# Changing a minibinder against the ribonuclease P protein component

The starting design is an 82-residue helical minibinder that rests its first and third helices against the ribonuclease P protein component from Gammaproteobacteria. All structures here are predictions, and every binding outcome is computed from them rather than measured.

Target sequence: MMGSETNSFGFSQELRLLSAKQFSFVFADANRIGNKAFTVLFRKNGQTHPRLGLAIAKKQVKLATGRNLIKRKIRESFRLNQHRLPAVDFVFMVRRDINHMDAKAIDDALAHVWRKTRKLCENY

Starting binder: SEEDEAEEYIDIIEVRMVLIADTASKLNKENARYKNAAKRFLRKAKKVLKENGDDLDKILELAKESKQVLAVLLKVLEAQDQ

Predicted structure:
């Protein structure tokens, strides 16, 4: 089956929030996780897997190259953790402090989000 | 801190304002009253953020209102598409 080849290392569209309606769903009734790098909203989605949306504003990260780097790090971390996450829709926003964080610190902040999500959803 | 908390809610409100504007733009003329309510809310929100951006209580109240407005508009849009 094409699933192993197409998605073993990819970030398929079914794992993404793409439309304004999908973002609005989360923003209309979400739990919030905050740390130095991120403000993350999540909401139970009724699917069988988590989904990821990104809302990284120019206000917070001025240069497009910086925004793209951060998007890549979030997507890769999500892809690697997806099978240990509950079926919620995530929207990642960033905080200005992320501009002063190195790659390890950002990775640690992502791990914190995944741990806290699981803890908050433990009674799902 | 309270300053950090207010900034997080302001960021959330600002995204909701974009989503409210987008959702309202998709409403047909049978739902004009909801479009107009969205416009009034957006005007109010801009004023509150400009004049009371450092007032956590007013920011939290606006955050709650922005959530309610978005939720209503989504229900109206969903009903319109059926």
């Amino acid at each position: 089956m094409m699933g192993s080849e197409t998605n073993s290392f990819g970030f398929s569209q079914e794992l993404r929030l793409l439309s304004a309606k999908q973002f609005s769903f989360v923003f209309a009734d979400a739990n919030r996780i905050g740390n130095k790098a991120f403000t993350v909203l999540f909401r139970k989605n009724g699917q069988t897997h988590p989904r990821l949306g990104l809302a990284i504003a120019k206000k917070q990260v001025k240069l497009a190259t910086g925004r793209n780097l951060i998007k890549r790090k979030i997507r890769e971390s999500f892809r690697l953790n997806q099978h240990r996450l509950p079926a919620v829709d995530f929207v990642f926003m960033v905080r200005r402090d992320i501009n002063h964080m190195d790659a390890k610190a950002i990775d640690d902040a992502l791990a914190h989000v995944w741990r806290k999500t699981r803890k908050l959803c433990e009674n799902y | 801190s309270e300053e950090d908390e207010a900034e997080e809610y302001i960021d959330i409100i600002e995204v909701r304002m974009v989503l409210i504007a987008d959702t309202a733009s998709k409403l047909n003329k049978e739902n004009a009253r909801y479009k107009n309510a969205a416009k009034r809310f957006l005007r109010k929100a801009k004023k509150v953020l400009k004049e009371n951006g450092d007032d956590l209580d007013k920011i939290l109240e606006l955050a709650k209102e922005s959530k309610q407005v978005l939720a209503v508009l989504l229900k109206v849009l969903e009903a319109q598409d059926q």

Helix 1 supplies most of the interface. The binder's I12, V15, R16 and L19 gather around target F27, which L70 also reaches from helix 3. Nearby, the binder's acidic D4, E8, D11 and E14 form salt bridges with a basic group of target residues: R32, K59 and R95.

## Trial 1: Y to Q at position 9, K to A at position 58

Binder Y9 lies against target R32 and hydrogen-bonds to it, while K58 has no stable partner on the target. With both changes, binding would probably be severely compromised, so the starting design remains the current lead.

Q9 only grazes R32. Losing an aromatic ring beside the arginine is the likelier cause, though the two changes are not tested separately.

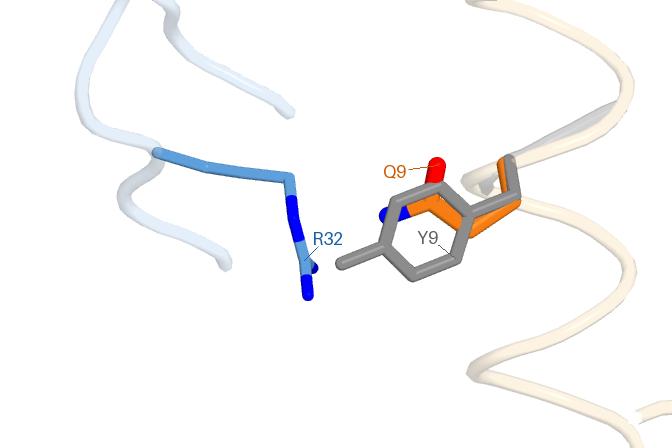
Y to Q at position 9 beside target R32, with the old side chain gray, the new one orange and the target blue. These views use one predicted model apiece and draw its polar contacts as dashes; the text goes by what most predictions agree on, which may be fewer bonds.

## Trial 2: E to N at position 78

Binder E78, on helix 3, makes no lasting contact with the target. The variant's predicted affinity is higher, and it becomes the current lead.

N78 hydrogen-bonds to target K21, and binder D81 gains a salt bridge to the same lysine, although L19 loses touch with target S24. The neutral amide may help this end of the helix settle against K21.

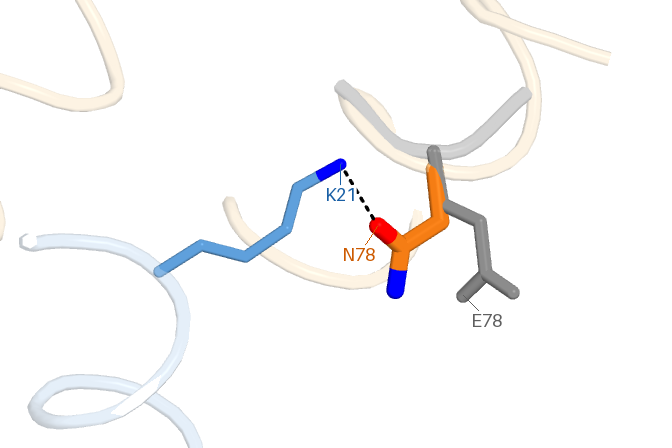
E to N at position 78, with target K21.

## Trial 3: I to Y at position 12

Binder I12 nestles against target F27, T39 and L41. Following this change, the binder is expected to bind far less tightly, so I12 stays.

No reliable binding arrangement emerges, leaving no new contacts to read. Tyrosine is plausibly too long, or too polar at its tip, for the space isoleucine fills.

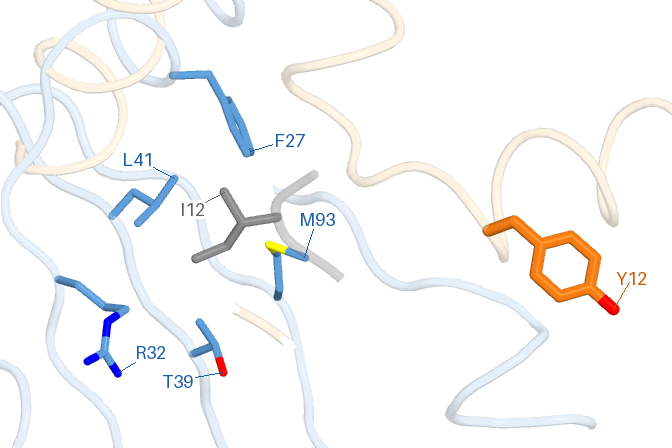
I to Y at position 12, overlaid on the earlier pose with target F27, R32, T39, L41 and M93.

## Trial 4: L to K at position 19

Binder L19 covers target A20, F23 and F27. With lysine here, binding would probably be much weaker, and the change is dropped.

The variant cannot be placed on the target with confidence. A likely reason is the cost of burying a charge against a nonpolar patch.

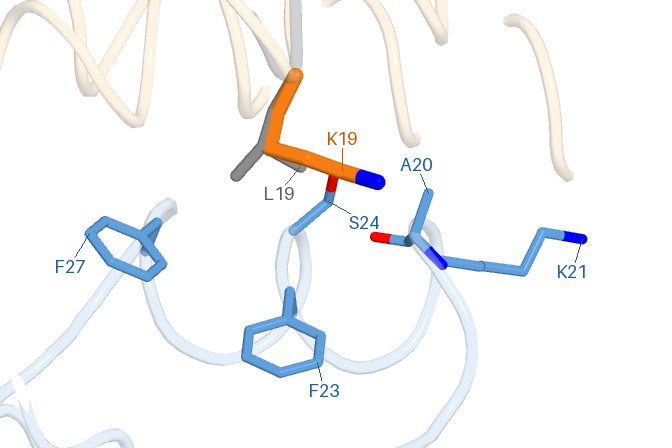
L to K at position 19, overlaid on the earlier pose with target A20, K21, F23, S24 and F27.

## Trial 5: L to Y at position 70

From helix 3, binder L70 touches target S24, F27 and A28. Predicted affinity falls far below that of the current lead, which keeps its leucine.

The modelled placement is again uncertain. The helices may approach too closely here to admit a large, rigid ring.

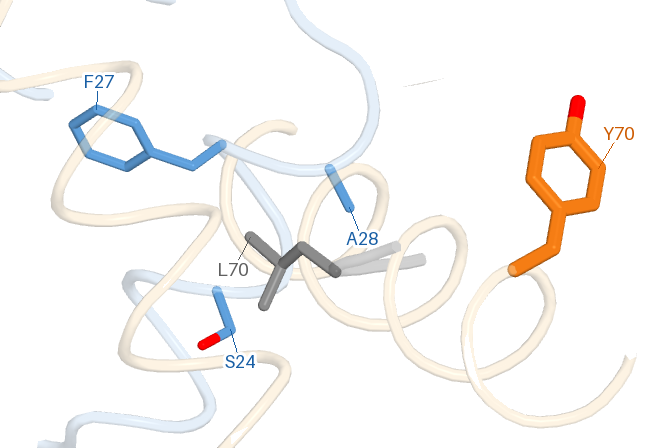
L to Y at position 70, overlaid on the earlier pose with target S24, F27 and A28.

## Trial 6: D to H at position 11

Binder D11 forms a salt bridge with target K59 and a hydrogen bond with Q60. After the change, the binder is predicted to hold about as tightly as the current lead, which stands.

H11 leans on target Q60 and M93, and binder E8 gains a hydrogen bond to target T39. These gains may roughly repay the lost polar contacts.

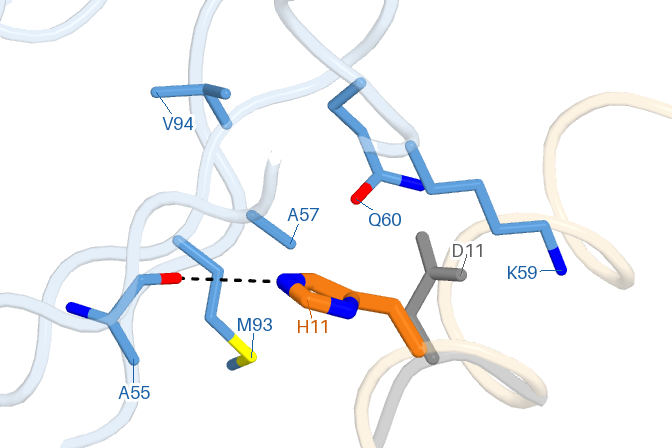
D to H at position 11, with target A55, A57, K59, Q60, M93 and V94.

## Trial 7: D to M at position 11

This change replaces the same aspartate, still paired with target K59 and Q60. With methionine, binding would probably improve, and this variant becomes the current lead.

M11 reaches across target T39, Q60, M93 and V94. Binder E7 gains a salt bridge to target R96, and E8 again hydrogen-bonds to T39. Since histidine also brings that hydrogen bond, methionine's advantage more likely comes from its flexible, nonpolar chain fitting the target's strands, perhaps helped by the new salt bridge.

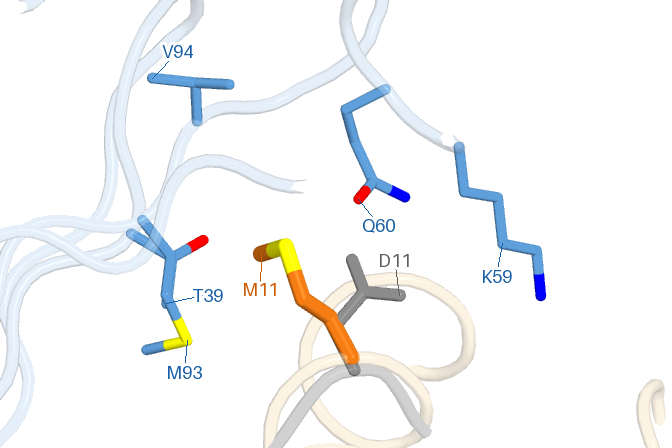
D to M at position 11, with target T39, K59, Q60, M93 and V94.

## Trial 8: V to F at position 15, T to L at position 23

In the current lead, V15 touches target F27, and T23 just brushes target S24. Computed affinity rises, and both changes carry forward.

F15 keeps F27 and extends to target A55, A57 and M93, while L23 meets target A20 and K21. Binder L74 and L77 also close onto K21, though I12 loses target T39. Both larger side chains appear to cover unused surface, so neither can take sole credit.

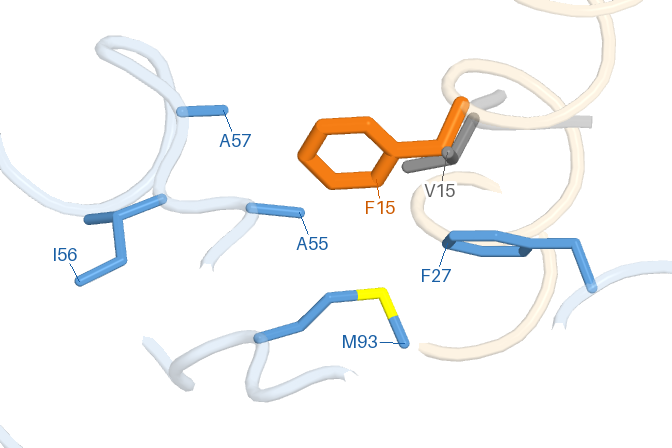
V to F at position 15, with target F27, A55, I56, A57 and M93.

## Trial 9: D to A at position 81

Near the binder's C-terminus, D81 forms a salt bridge with target K21. The changed binder is expected to bind about as tightly, and D81 is retained.

A81 has no persistent target contact. The bridge apparently adds little, as is common for charge pairs exposed to water.

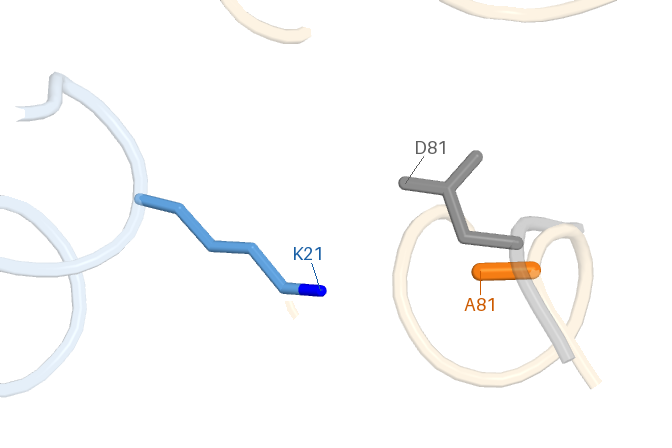
D to A at position 81, with target K21.

## Trial 10: E to D at position 7, Y to E at position 9

Binder E7 pairs with target R96, and Y9 rests on and hydrogen-bonds to target R32. If both changes were made, binding would probably suffer badly, so neither is kept.

The prediction gives no dependable pose. The shorter aspartate may fall short of R96, and glutamate removes the ring beside R32. The latter echoes trial 1, but either change could be responsible.

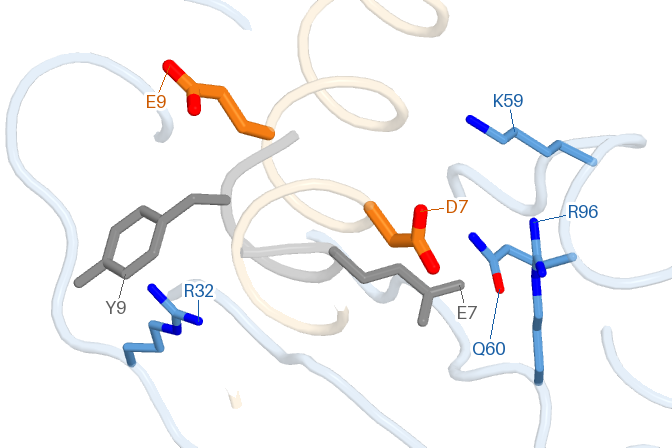
E to D at position 7 and Y to E at position 9, with target R32, K59, Q60 and R96.

## Trial 11: D to S at position 22

Binder D22 sits against target A20. The variant's modelled affinity roughly matches the current lead's, and aspartate stays.

S22 hardly reaches A20, suggesting that this contact contributes little.

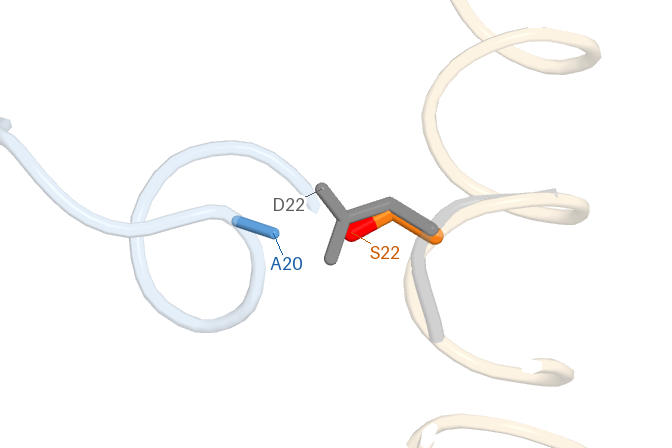
D to S at position 22, with target A20.

## Trial 12: R to K at position 16

Binder R16 lies along target F27 and hydrogen-bonds to its backbone. With lysine, the binder is predicted to bind about equally well, leaving the current lead in place.

K16 keeps the packing without the hydrogen bond. Elsewhere, binder E8, F15 and L19 gain contacts with target R95, F23 and S24 respectively, while I12 loses target M93 and L70 loses target A28. These shifts may cancel out.

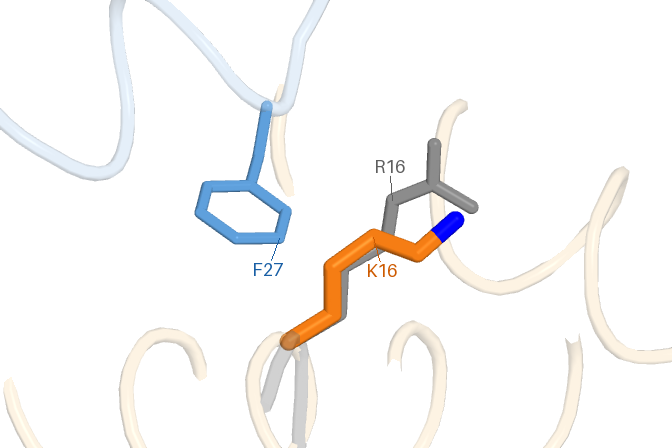
R to K at position 16, with target F27.

## Trial 13: D to E at position 4, L to F at position 19

Binder D4 now only skims target R95, while L19 covers target A20, F23 and F27. With this pair, binding would probably be little affected, and it is not adopted.

E4 remains marginal, and F19 touches the same residues as leucine. Taken with the lysine trial, this suggests that nonpolar character matters more than exact shape at position 19.

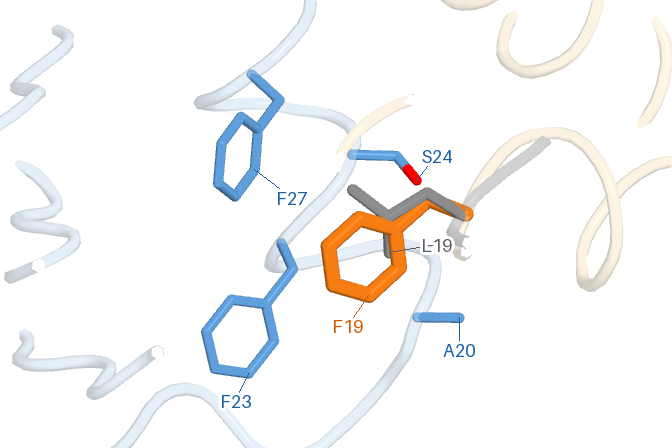
L to F at position 19, with target A20, F23, S24 and F27.

## Trial 14: Y to W at position 9

Binder Y9 offers target R32 both packing and a hydrogen bond. Predicted affinity is about level with the current lead, so tyrosine remains.

W9 lies against R32 without the hydrogen bond. This supports the idea that a flat aromatic face beside the arginine is what counts, something glutamine and glutamate lack.

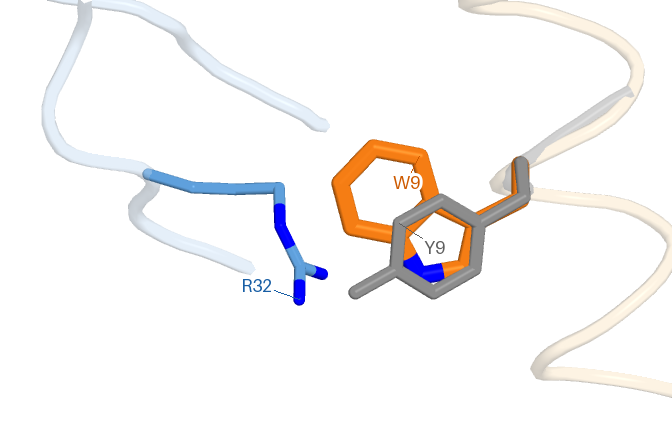
Y to W at position 9, with target R32.

## Trial 15: D to E at position 22, N to H at position 52

Binder D22 contacts target A20, whereas N52, on helix 2, has no regular target partner. Following both changes, the binder is expected to hold about as tightly, and neither carries forward.

E22 still touches A20 and H52 stays unengaged, so the interface seems scarcely altered.

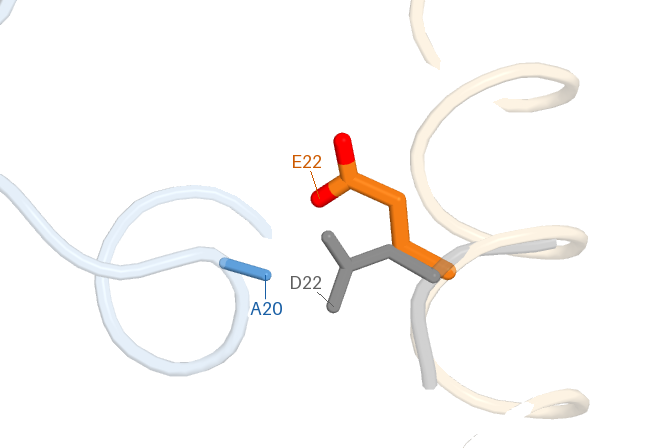
D to E at position 22, with target A20.

## Trial 16: A to Q at position 71

Binder A71, on helix 3, makes only glancing contact with target A28. With glutamine, binding would probably be much the same, and alanine stays.

Q71 presses against A28 and hydrogen-bonds to its backbone. The contacts do not explain why this brings no gain.

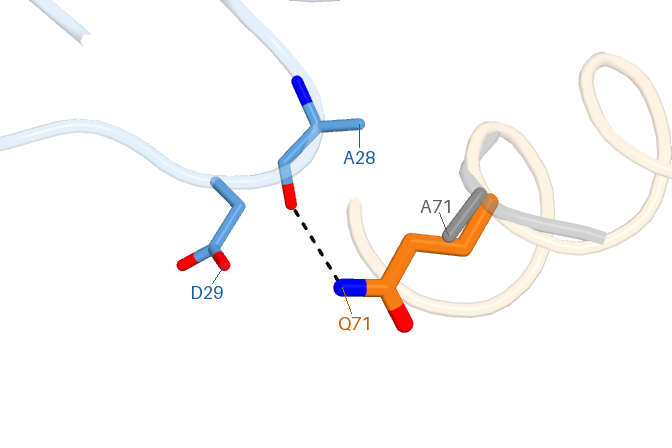
A to Q at position 71, with target A28 and D29.

## Trial 17: E to Y at position 8, I to T at position 10

Binder E8 lies against target R32 and T39, with a salt bridge to the first and a hydrogen bond to the second. Binder I10 only grazes target K59. Predicted affinity drops sharply, and both changes are discarded.

Y8 touches target R32, T39 and L41 without those polar bonds, and T10 makes no stable contact. The binder shifts, separating its E7 from target R96 and Y9 from R32, while gaining contacts that include a salt bridge from its E5 to R32. Losing E8 as an anchor is the likelier cause, though it is not isolated.

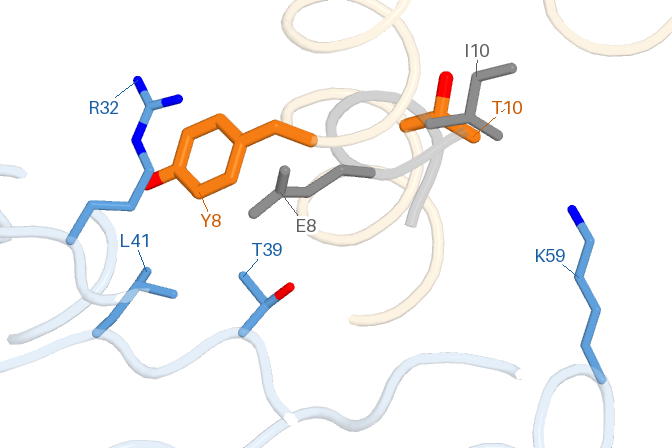
E to Y at position 8 and I to T at position 10, with target R32, T39, L41 and K59.

## The resulting design

The best design is the one from trial 8, combining E to N at position 78, D to M at position 11, V to F at position 15 and T to L at position 23. Its interface is confidently modelled, and its predicted binding is far better than the starting design's.

Final binder: SEEDEAEEYIMIIEFRMVLIADLASKLNKENARYKNAAKRFLRKAKKVLKENGDDLDKILELAKESKQVLAVLLKVLNAQDQ

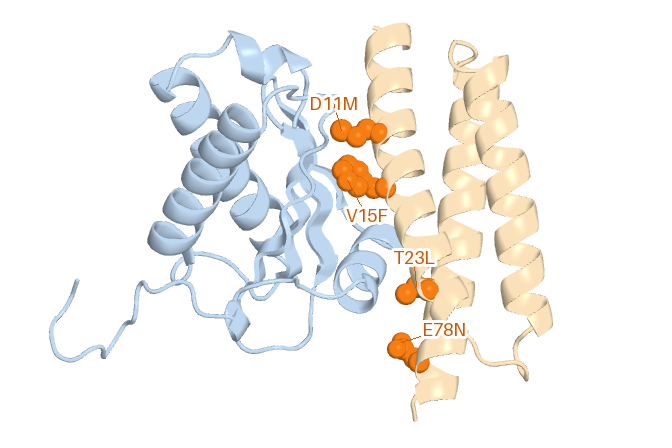
The whole final complex, with the target pale blue, the binder pale orange and side chains that differ from the start as orange spheres.

## What this target wants from a binder

The predictions favor a nonpolar core around target F27 and M93, built from binder M11, I12, F15, L19 and L70. Position 11 gains from methionine, and larger hydrophobic residues at 15 and 23 help as a pair. Positions 12 and 70 prefer their aliphatic residues to tyrosine, while 19 appears to accept leucine or phenylalanine.

Around that core, they favor an amide at binder position 78 for target K21. Less certainly, because the losses come from paired changes, they favor glutamates at 7 and 8 for target R96 and R32, with an aromatic at 9. Binder positions 4, 16, 22, 52, 71 and 81 tolerate the changes tried without a clear gain.

The changes to avoid, on these predictions, are tyrosine at 12 or 70, lysine at 19, and probably anything that takes the acidic or aromatic partner away from target R32.